User: The only cysteine in this acyl carrier protein sits on a helix, within the patch I want a nanobody to cover. The protein comes from Acidimicrobiia, and my sequence may be just one domain of it.
Target sequence: MKTLTNEAANAIVVEAICAVAPDTANELAGIGLDQDVFQALELDSMDHVNVITRIWEETGIEIAERDYGRLRTLDSLTTFLISAMGSGSERPKSV
Starting nanobody sequence: EVQLVESGGGLVQPGGSLRLSCTASGMSSRLSIMGWYRQAPGNQRELAATILKNGFPGYADSVKGRFTISRDKNTVYLQMNSLKPEDTAVYYCHLFIFLRGGGAEDYWGQGTQVTVSS

The predicted pose of the binder on its target:
């Protein structure tokens, strides 16, 4: 099974934010999964692009610019990565 | 071919410590995530800890603060402190490789038993 777990996907996202903005690492733990993490950490649009770029560099997953606006929370980024990695997989349950 | 060899399991009393290790062979400069999963009897296999190629770690809530994952090239370590009976499980080394052009492959070790019993 080639499924990216929530914990691994979260680690990728958190690492990318910490790589782009290393002084924010302590604050990240207090940010809700559905909260706009870039706004909460006072990160600008260039920081957002740099985070998405780093995720692409680490995973090979291409993220279209039209999707950037909806990828602003830890939950949305994590879910996006899991969905992108699971697109070619057969689930063992019922089908 | 990629192979994973685990070691370090055993029997320990509650509050004790164990250190697991796993060495991957057949890897090169690929982007990779290594980690440890565990499976207790009657349960599904679950993630305990992950670590990115650059050493950035991730932990399941149930082990956060007690377990420390680290990585030296193709060898991953899991330091397990303050062990509890609920940590009893078979621990599996896991390697997840991202492929250029999309997709991924993963590999599993044979598993090493950790038993925490009073």
What should I know before we discuss mutations?

Model: That cysteine is Cys18 of the target. Around it the site offers helix residues such as Glu7, Ala8, Ala11, Ile12, Val14, Glu15, Arg54, Glu58, Thr59 and Met85, plus a loop running from Lys2 to Thr5. It mixes greasy surface with charge, mostly acidic. Both chains are numbered sequentially, so binder positions don't follow an antibody numbering scheme. The structures and the binding outcomes here are all computed, not measured. The starting nanobody is the first working design, and the model can't place it on the target with confidence.

User: Take the third binding loop, CDR3. Hypothetically, would phenylalanine 96 to tyrosine make this binder worse at binding the target or better?

Model: Worse, by prediction. The mutation keeps the aromatic ring and adds a polar hydroxyl. Neither Phe96 nor Tyr96 has a reliably modelled position against the target, so no contact explains the drop. The working design keeps Phe96.

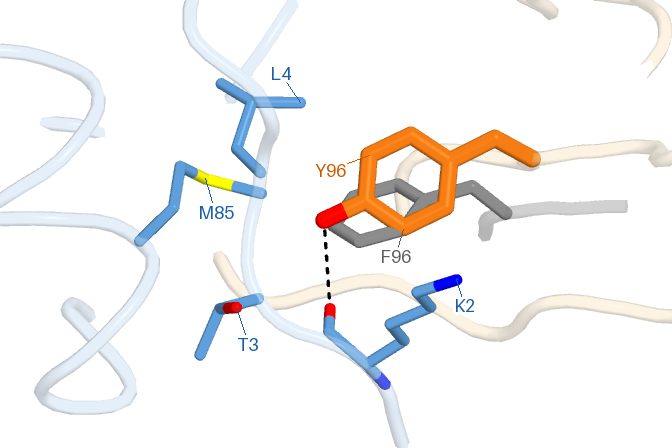
Phenylalanine 96 to tyrosine in the binder, old side chain gray and new one orange, with target residues Lys2, Thr3, Leu4 and Met85 in blue. Throughout, dashed lines are the polar contacts of just the one model drawn; the description keeps to bonds found in a majority of the models.

User: Now CDR1, with two mutations together: arginine 30 to glycine and leucine 31 to valine. Does this double variant hold on to the target more tightly?

Model: Seemingly not; its predicted grip loosens. Glycine removes a long, positively charged side chain, while valine is a slightly smaller greasy one than leucine. The model is unsure where either version of the loop sits, so the contacts can't say why, and the pair can't be split into a harmful and a harmless half. Arg30 and Leu31 stay.

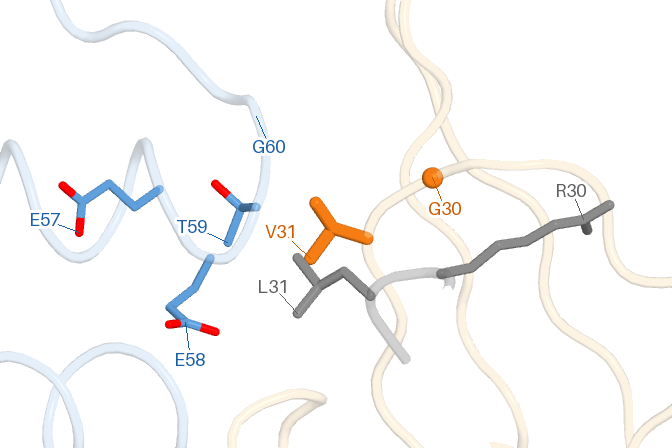
Arginine 30 to glycine and leucine 31 to valine in the binder, near target residues Glu57, Glu58, Thr59 and Gly60.

User: Another pair, this time across two loops: isoleucine 33 to valine in CDR1 and aspartate 106 to isoleucine in CDR3. Does it reduce the binder's affinity for the target?

Model: Yes, predicted affinity seems to decrease. The first mutation trims a greasy side chain by one carbon; the second swaps a negative charge for a greasy group. That is the larger chemical change, but it can't be blamed on its own, since both came together and neither residue has a dependable modelled contact before or after. The working design is still the starting one.

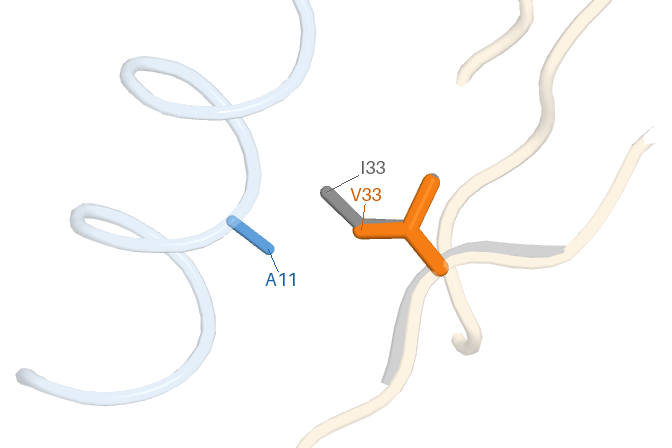
Isoleucine 33 to valine and aspartate 106 to isoleucine, with the old binder laid onto the new pose and target residue Ala11 shown.

User: I only have budget for variants that improve binding. Does leucine 52 to glycine, in CDR2, qualify?

Model: It doesn't; predicted binding goes down. Glycine has no side chain beyond a hydrogen, so whatever Leu52 could offer a greasy surface is gone. That loss may be the reason, though it is only an inference: the binder has no trustworthy placement with either residue. Leu52 remains.

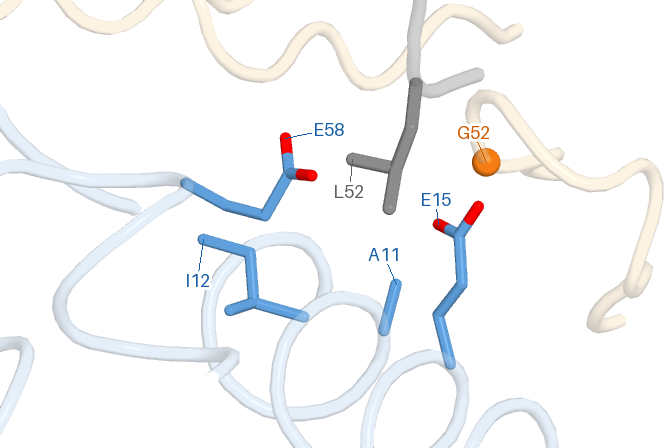
Leucine 52 to glycine in the binder, near target residues Ala11, Ile12, Glu15 and Glu58.

User: Back to position 96 in CDR3. Which direction does the affinity for the target move with phenylalanine 96 to tryptophan?

Model: Downward, in the prediction. Tryptophan is also aromatic but bulkier, so an aromatic ring alone doesn't seem to be enough at this position: tyrosine fell short too. Beyond that the model offers no explanation, because neither Phe96 nor Trp96 is placed reliably on the target. The working design is unchanged.

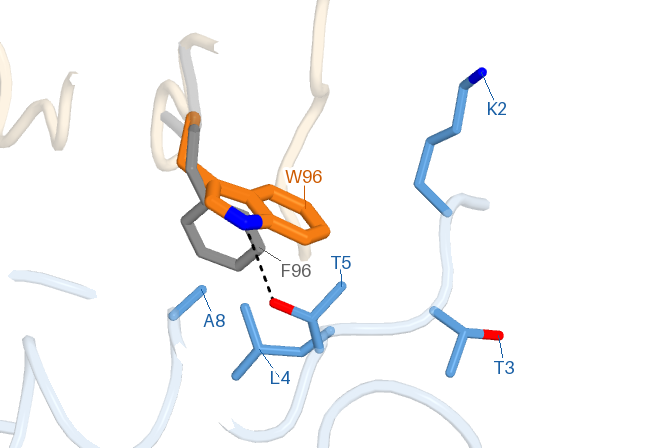
Phenylalanine 96 to tryptophan, with the old binder laid onto the new pose, near target residues Lys2, Thr3, Leu4, Thr5 and Ala8.

User: And position 33 in CDR1 by itself. Hypothetically, would isoleucine 33 to glycine make this binder worse at binding the target or better?

Model: Worse, the model expects. The mutation deletes a branched, greasy side chain and leaves a more flexible backbone, either of which could hurt. The contacts don't settle it, since the position of this loop on the target is uncertain in both versions. Ile33 stays in the working design.

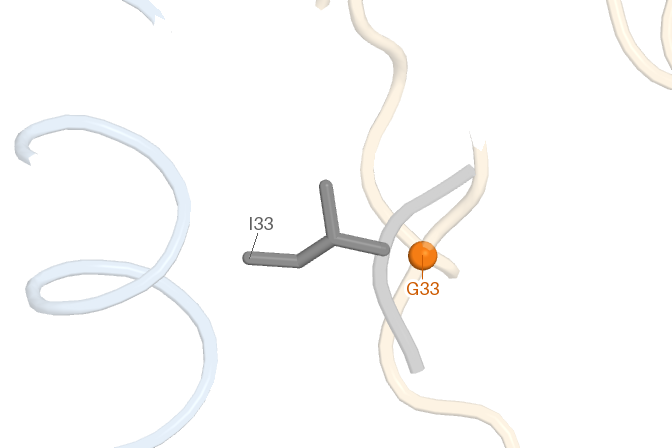
Isoleucine 33 to glycine, with the old binder laid onto the new pose and no target residue close enough to be drawn.

User: Next, leucine 31 to valine again, now paired with asparagine 54 to glutamate in CDR2. Does this variant hold on to the target more tightly?

Model: Seemingly yes, and by a large predicted margin. The binder now has a confident modelled placement. Val31 lies against the target's Glu58, and Glu54 rests against the target's Glu15. The puzzle is that Glu54 brings a negative charge close to both of those acids, which should be unfavorable, so the listed contacts don't explain the gain. Nor can it be credited to one mutation. Both are carried forward, and the working design now has Val31 and Glu54.

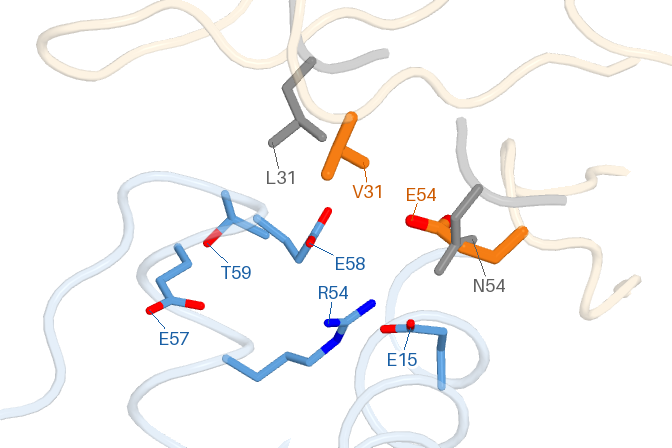
Leucine 31 to valine and asparagine 54 to glutamate in the binder, near target residues Glu15, Arg54, Glu57, Glu58 and Thr59.

User: With that as the base, does phenylalanine 56 to glycine, in CDR2, reduce the binder's affinity for the target?

Model: Yes, predicted affinity seems to decrease, and heavily. In the working design, Phe56 packs against the target's Val14, Glu15 and Cys18. Glycine can't reach any of them, and the confident placement disappears. The likely reason is the loss of a large greasy ring from a partly greasy patch. Phe56 is retained.

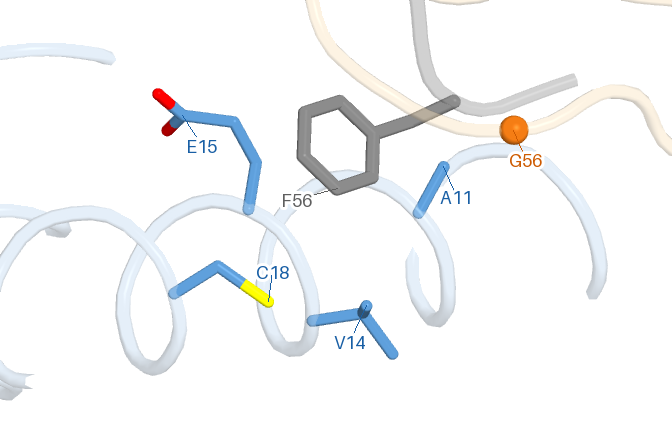
Phenylalanine 56 to glycine in the binder, near target residues Ala11, Val14, Glu15 and Cys18.

User: I still only want improvements. Does threonine 50 to tryptophan, at the CDR2 position facing the same helix, qualify?

Model: It doesn't; predicted binding goes down sharply. Thr50 touches the target's Glu7 and Ala8, and Trp50 still does. The rest of the binder shifts, though. Binder Leu47, a framework residue, loses its packing against the target's Thr5 and Glu7. Binder Lys53 gains a salt bridge with the target's Glu15 but also comes near the target's Arg54, a like charge. Tryptophan's bulk probably forces the shift. Thr50 stays.

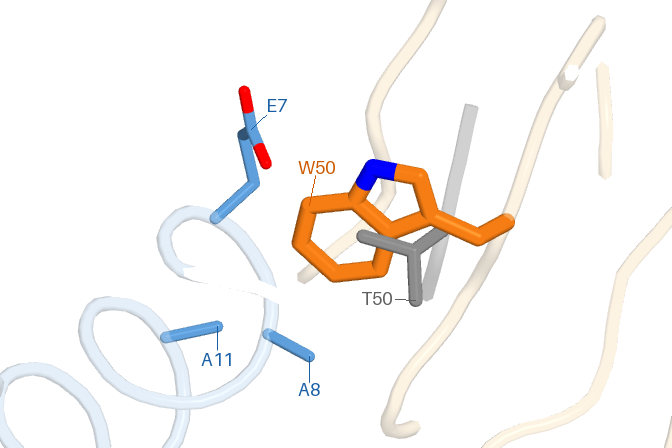
Threonine 50 to tryptophan in the binder, near target residues Glu7, Ala8 and Ala11.

User: Which direction does the affinity for the target move with glycine 55 to serine, a small mutation in CDR2?

Model: Upward, by a plain predicted step. Neither Gly55 nor Ser55 has a steady contact with the target; the changes appear next door. Binder Lys53 now forms salt bridges with the target's Glu15 and Glu58, though it also sits near the target's Arg54. Binder Glu54 no longer crowds those two acids. Better charge pairing is a reasonable inference for the gain. The working design now carries Val31, Glu54 and Ser55.

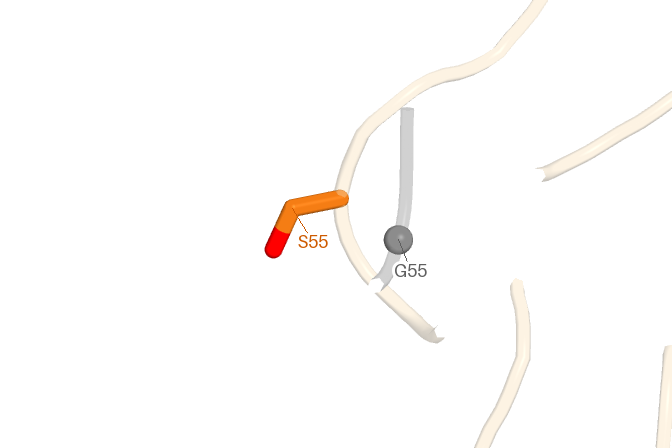
Glycine 55 to serine in the binder, with no target residue close enough to be drawn.

User: Two CDR1 mutations at once: valine 31 to threonine and isoleucine 33 to methionine. Hypothetically, would they make this binder worse at binding the target or better?

Model: Neither better nor worse, as predicted. Thr31 keeps Val31's contact with the target's Glu58 and adds a hydrogen bond to it. Met33 still rests against the target's Ala8, as Ile33 does. Meanwhile, binder Asp106 loses its contact with the target's Lys2. The gain and the loss may offset each other, but the pair can't be separated. Val31 and Ile33 remain in the working design.

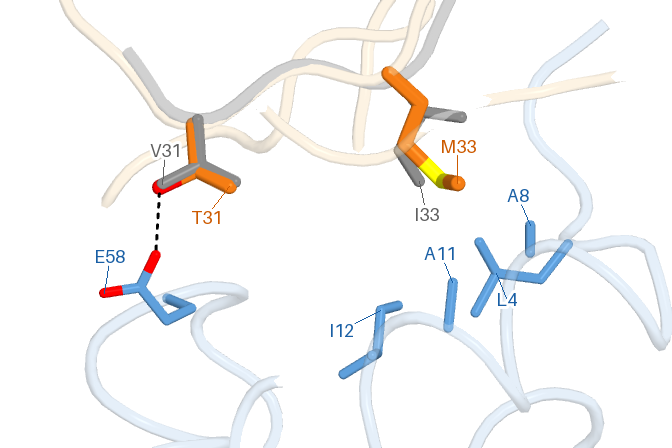
Valine 31 to threonine and isoleucine 33 to methionine in the binder, near target residues Leu4, Ala8, Ala11, Ile12 and Glu58.

User: Over to CDR3. Does the phenylalanine 98 to valine variant hold on to the target more tightly?

Model: Seemingly not; its predicted grip loosens severely. Phe98 packs against the target's Ile12, Thr59 and Met85, bridging separate parts of the site. With valine, the model no longer finds a placement it trusts. Valine is greasy too, so the likely shortfall is size: it is too small to fill the space of a phenyl ring. Phe98 stays.

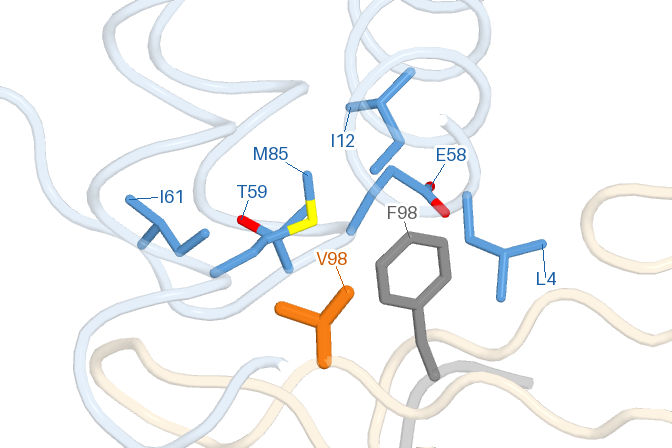
Phenylalanine 98 to valine in the binder, near target residues Leu4, Ile12, Glu58, Thr59, Ile61 and Met85.

User: Position 96 again, now that the binder has a clearer placement. Does phenylalanine 96 to methionine reduce the binder's affinity for the target?

Model: Yes, predicted affinity seems to decrease, by a plain amount. Phe96 reaches the target's Lys2, Leu4 and Met85, whereas Met96 keeps only Leu4. Two neighbors also let go: binder Ile33 leaves the target's Ala8, and binder Asp106 leaves the target's Lys2. Methionine is greasy but not aromatic, and its flexible chain probably doesn't replace the broad, rigid ring. The working design keeps Phe96.

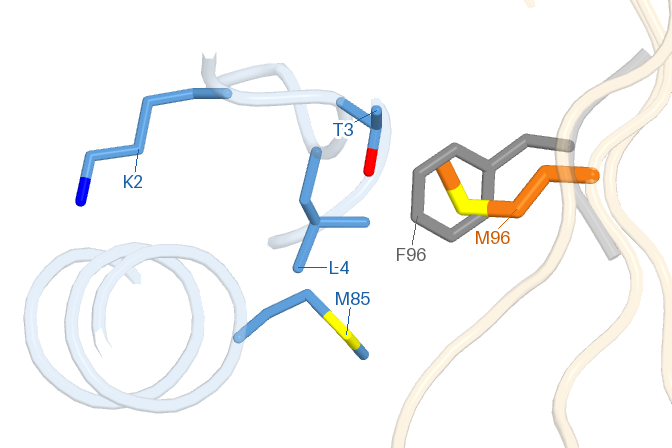
Phenylalanine 96 to methionine in the binder, near target residues Lys2, Thr3, Leu4 and Met85.

User: For the improvement budget, does aspartate 106 to tyrosine, in CDR3, qualify?

Model: It doesn't; predicted binding goes down by a large amount. Asp106 lies against the target's Lys2, where its negative charge suits the lysine's positive one. Tyrosine is bulky and uncharged, and the confident placement is lost with it. Losing that charge match is a plausible reason, and the earlier pair that included isoleucine 106 fits the same idea without proving it. Asp106 stays.

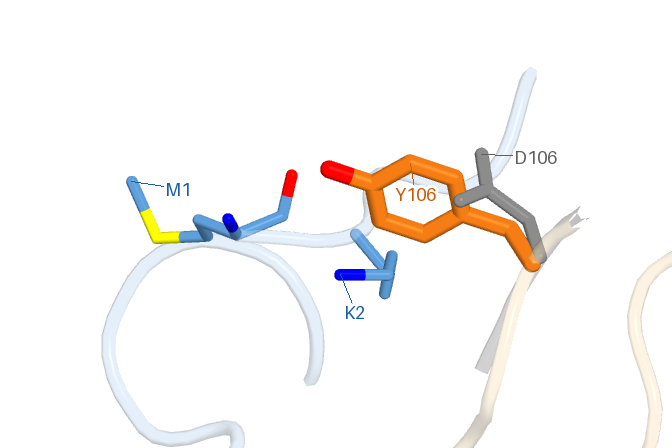
Aspartate 106 to tyrosine, with the variant laid onto the earlier design's pose, near target residues Met1 and Lys2.

User: Which direction does the affinity for the target move with phenylalanine 98 to serine?

Model: Downward, and far, in the prediction. Serine is small and polar, so it can't replace Phe98's packing against the target's Ile12, Thr59 and Met85. Once more no dependable placement survives. Together with the valine candidate, this suggests that the position needs a large greasy side chain. The working design is unchanged.

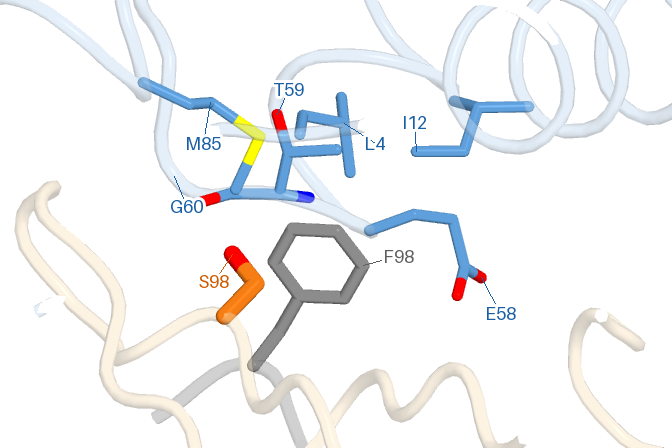
Phenylalanine 98 to serine in the binder, near target residues Leu4, Ile12, Glu58, Thr59, Gly60 and Met85.

User: Return to CDR1. Hypothetically, would valine 31 to tyrosine make this binder worse at binding the target or better?

Model: Better, by a plain predicted step. Val31 touches only the target's Glu58, while Tyr31 covers both Glu58 and Thr59. There are trade-offs elsewhere: binder Lys53 now packs against the target's Glu15 but gives up its salt bridge with Glu58, and binder Phe96 loses Met85. The larger side chain's wider contact probably outweighs those losses. Tyr31 joins Glu54 and Ser55 in the working design.

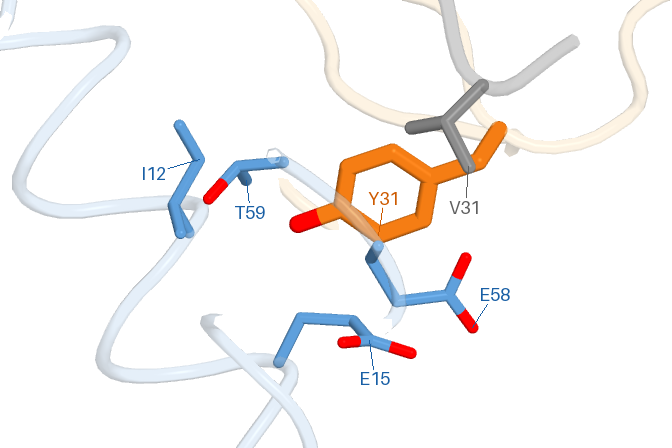
Valine 31 to tyrosine in the binder, near target residues Ile12, Glu15, Glu58 and Thr59.

User: Does the leucine 52 to arginine variant, in CDR2, hold on to the target more tightly?

Model: Seemingly not; its predicted grip loosens drastically. Leu52 packs against the target's Ala11, Ile12 and Glu15. An arginine might be expected to pair with Glu15, yet the model loses its confident placement altogether. The likely problem is a long, charged side chain where Ala11 and Ile12 favor a greasy one. Leu52 stays.

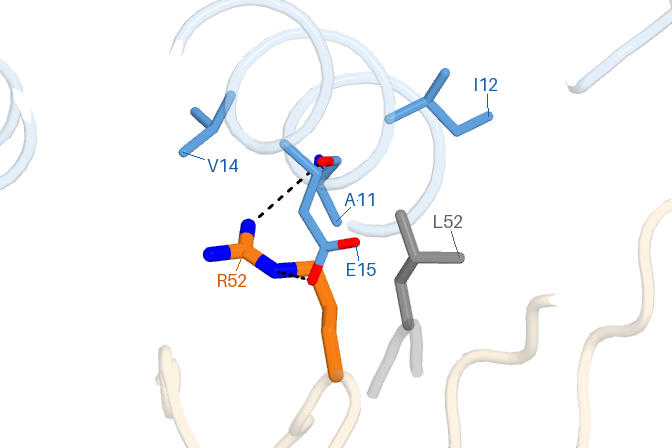
Leucine 52 to arginine in the binder, near target residues Ala11, Ile12, Val14 and Glu15.

User: Which design comes out on top, then?

Model: The working design with Tyr31, Glu54 and Ser55, predicted to bind far better than the starting nanobody.
Final nanobody sequence: EVQLVESGGGLVQPGGSLRLSCTASGMSSRYSIMGWYRQAPGNQRELAATILKESFPGYADSVKGRFTISRDKNTVYLQMNSLKPEDTAVYYCHLFIFLRGGGAEDYWGQGTQVTVSS
Its modelled interface is confident, and binder Asp106 now forms a salt bridge with the target's Lys2. Whether it binds in reality is unknown.

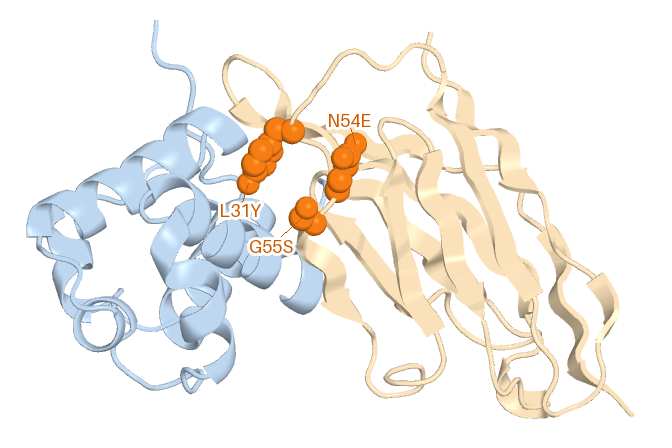
The whole final complex, target in pale blue and binder in pale orange, with the side chains that differ from the start as orange spheres.

User: What does this target want from a binder?

Model: The predictions favor large greasy side chains at the core. Phe98 should stay aromatic and big, because valine and serine both fail badly against Ile12, Thr59 and Met85. Phe56 serves the patch around Val14 and Cys18, and removing its ring is costly. Leu52 suits Ala11 and Ile12; neither glycine nor arginine replaces it. Phe96, beside Lys2 and Leu4, is the best of the four residues tried there, ahead of tyrosine, tryptophan and methionine.

At the edges, size and charge matter more. Tyr31 improves on valine by spreading over Glu58 and Thr59. Thr50 should stay small, since tryptophan disturbs the whole placement. Asp106 should keep its negative charge for Lys2, and Lys53, though never mutated here, offers a positive charge to Glu15. Ile33 is worth keeping against Ala8: glycine is worse, and methionine, tried only alongside another mutation, brings no gain.

Some doubt remains. Ser55 helps without a steady contact of its own, and Glu54 arrived together with Val31, so its own value is unknown. What the predictions advise against is shrinking the greasy anchors, putting a charge among them, or forcing bulk into a tight spot.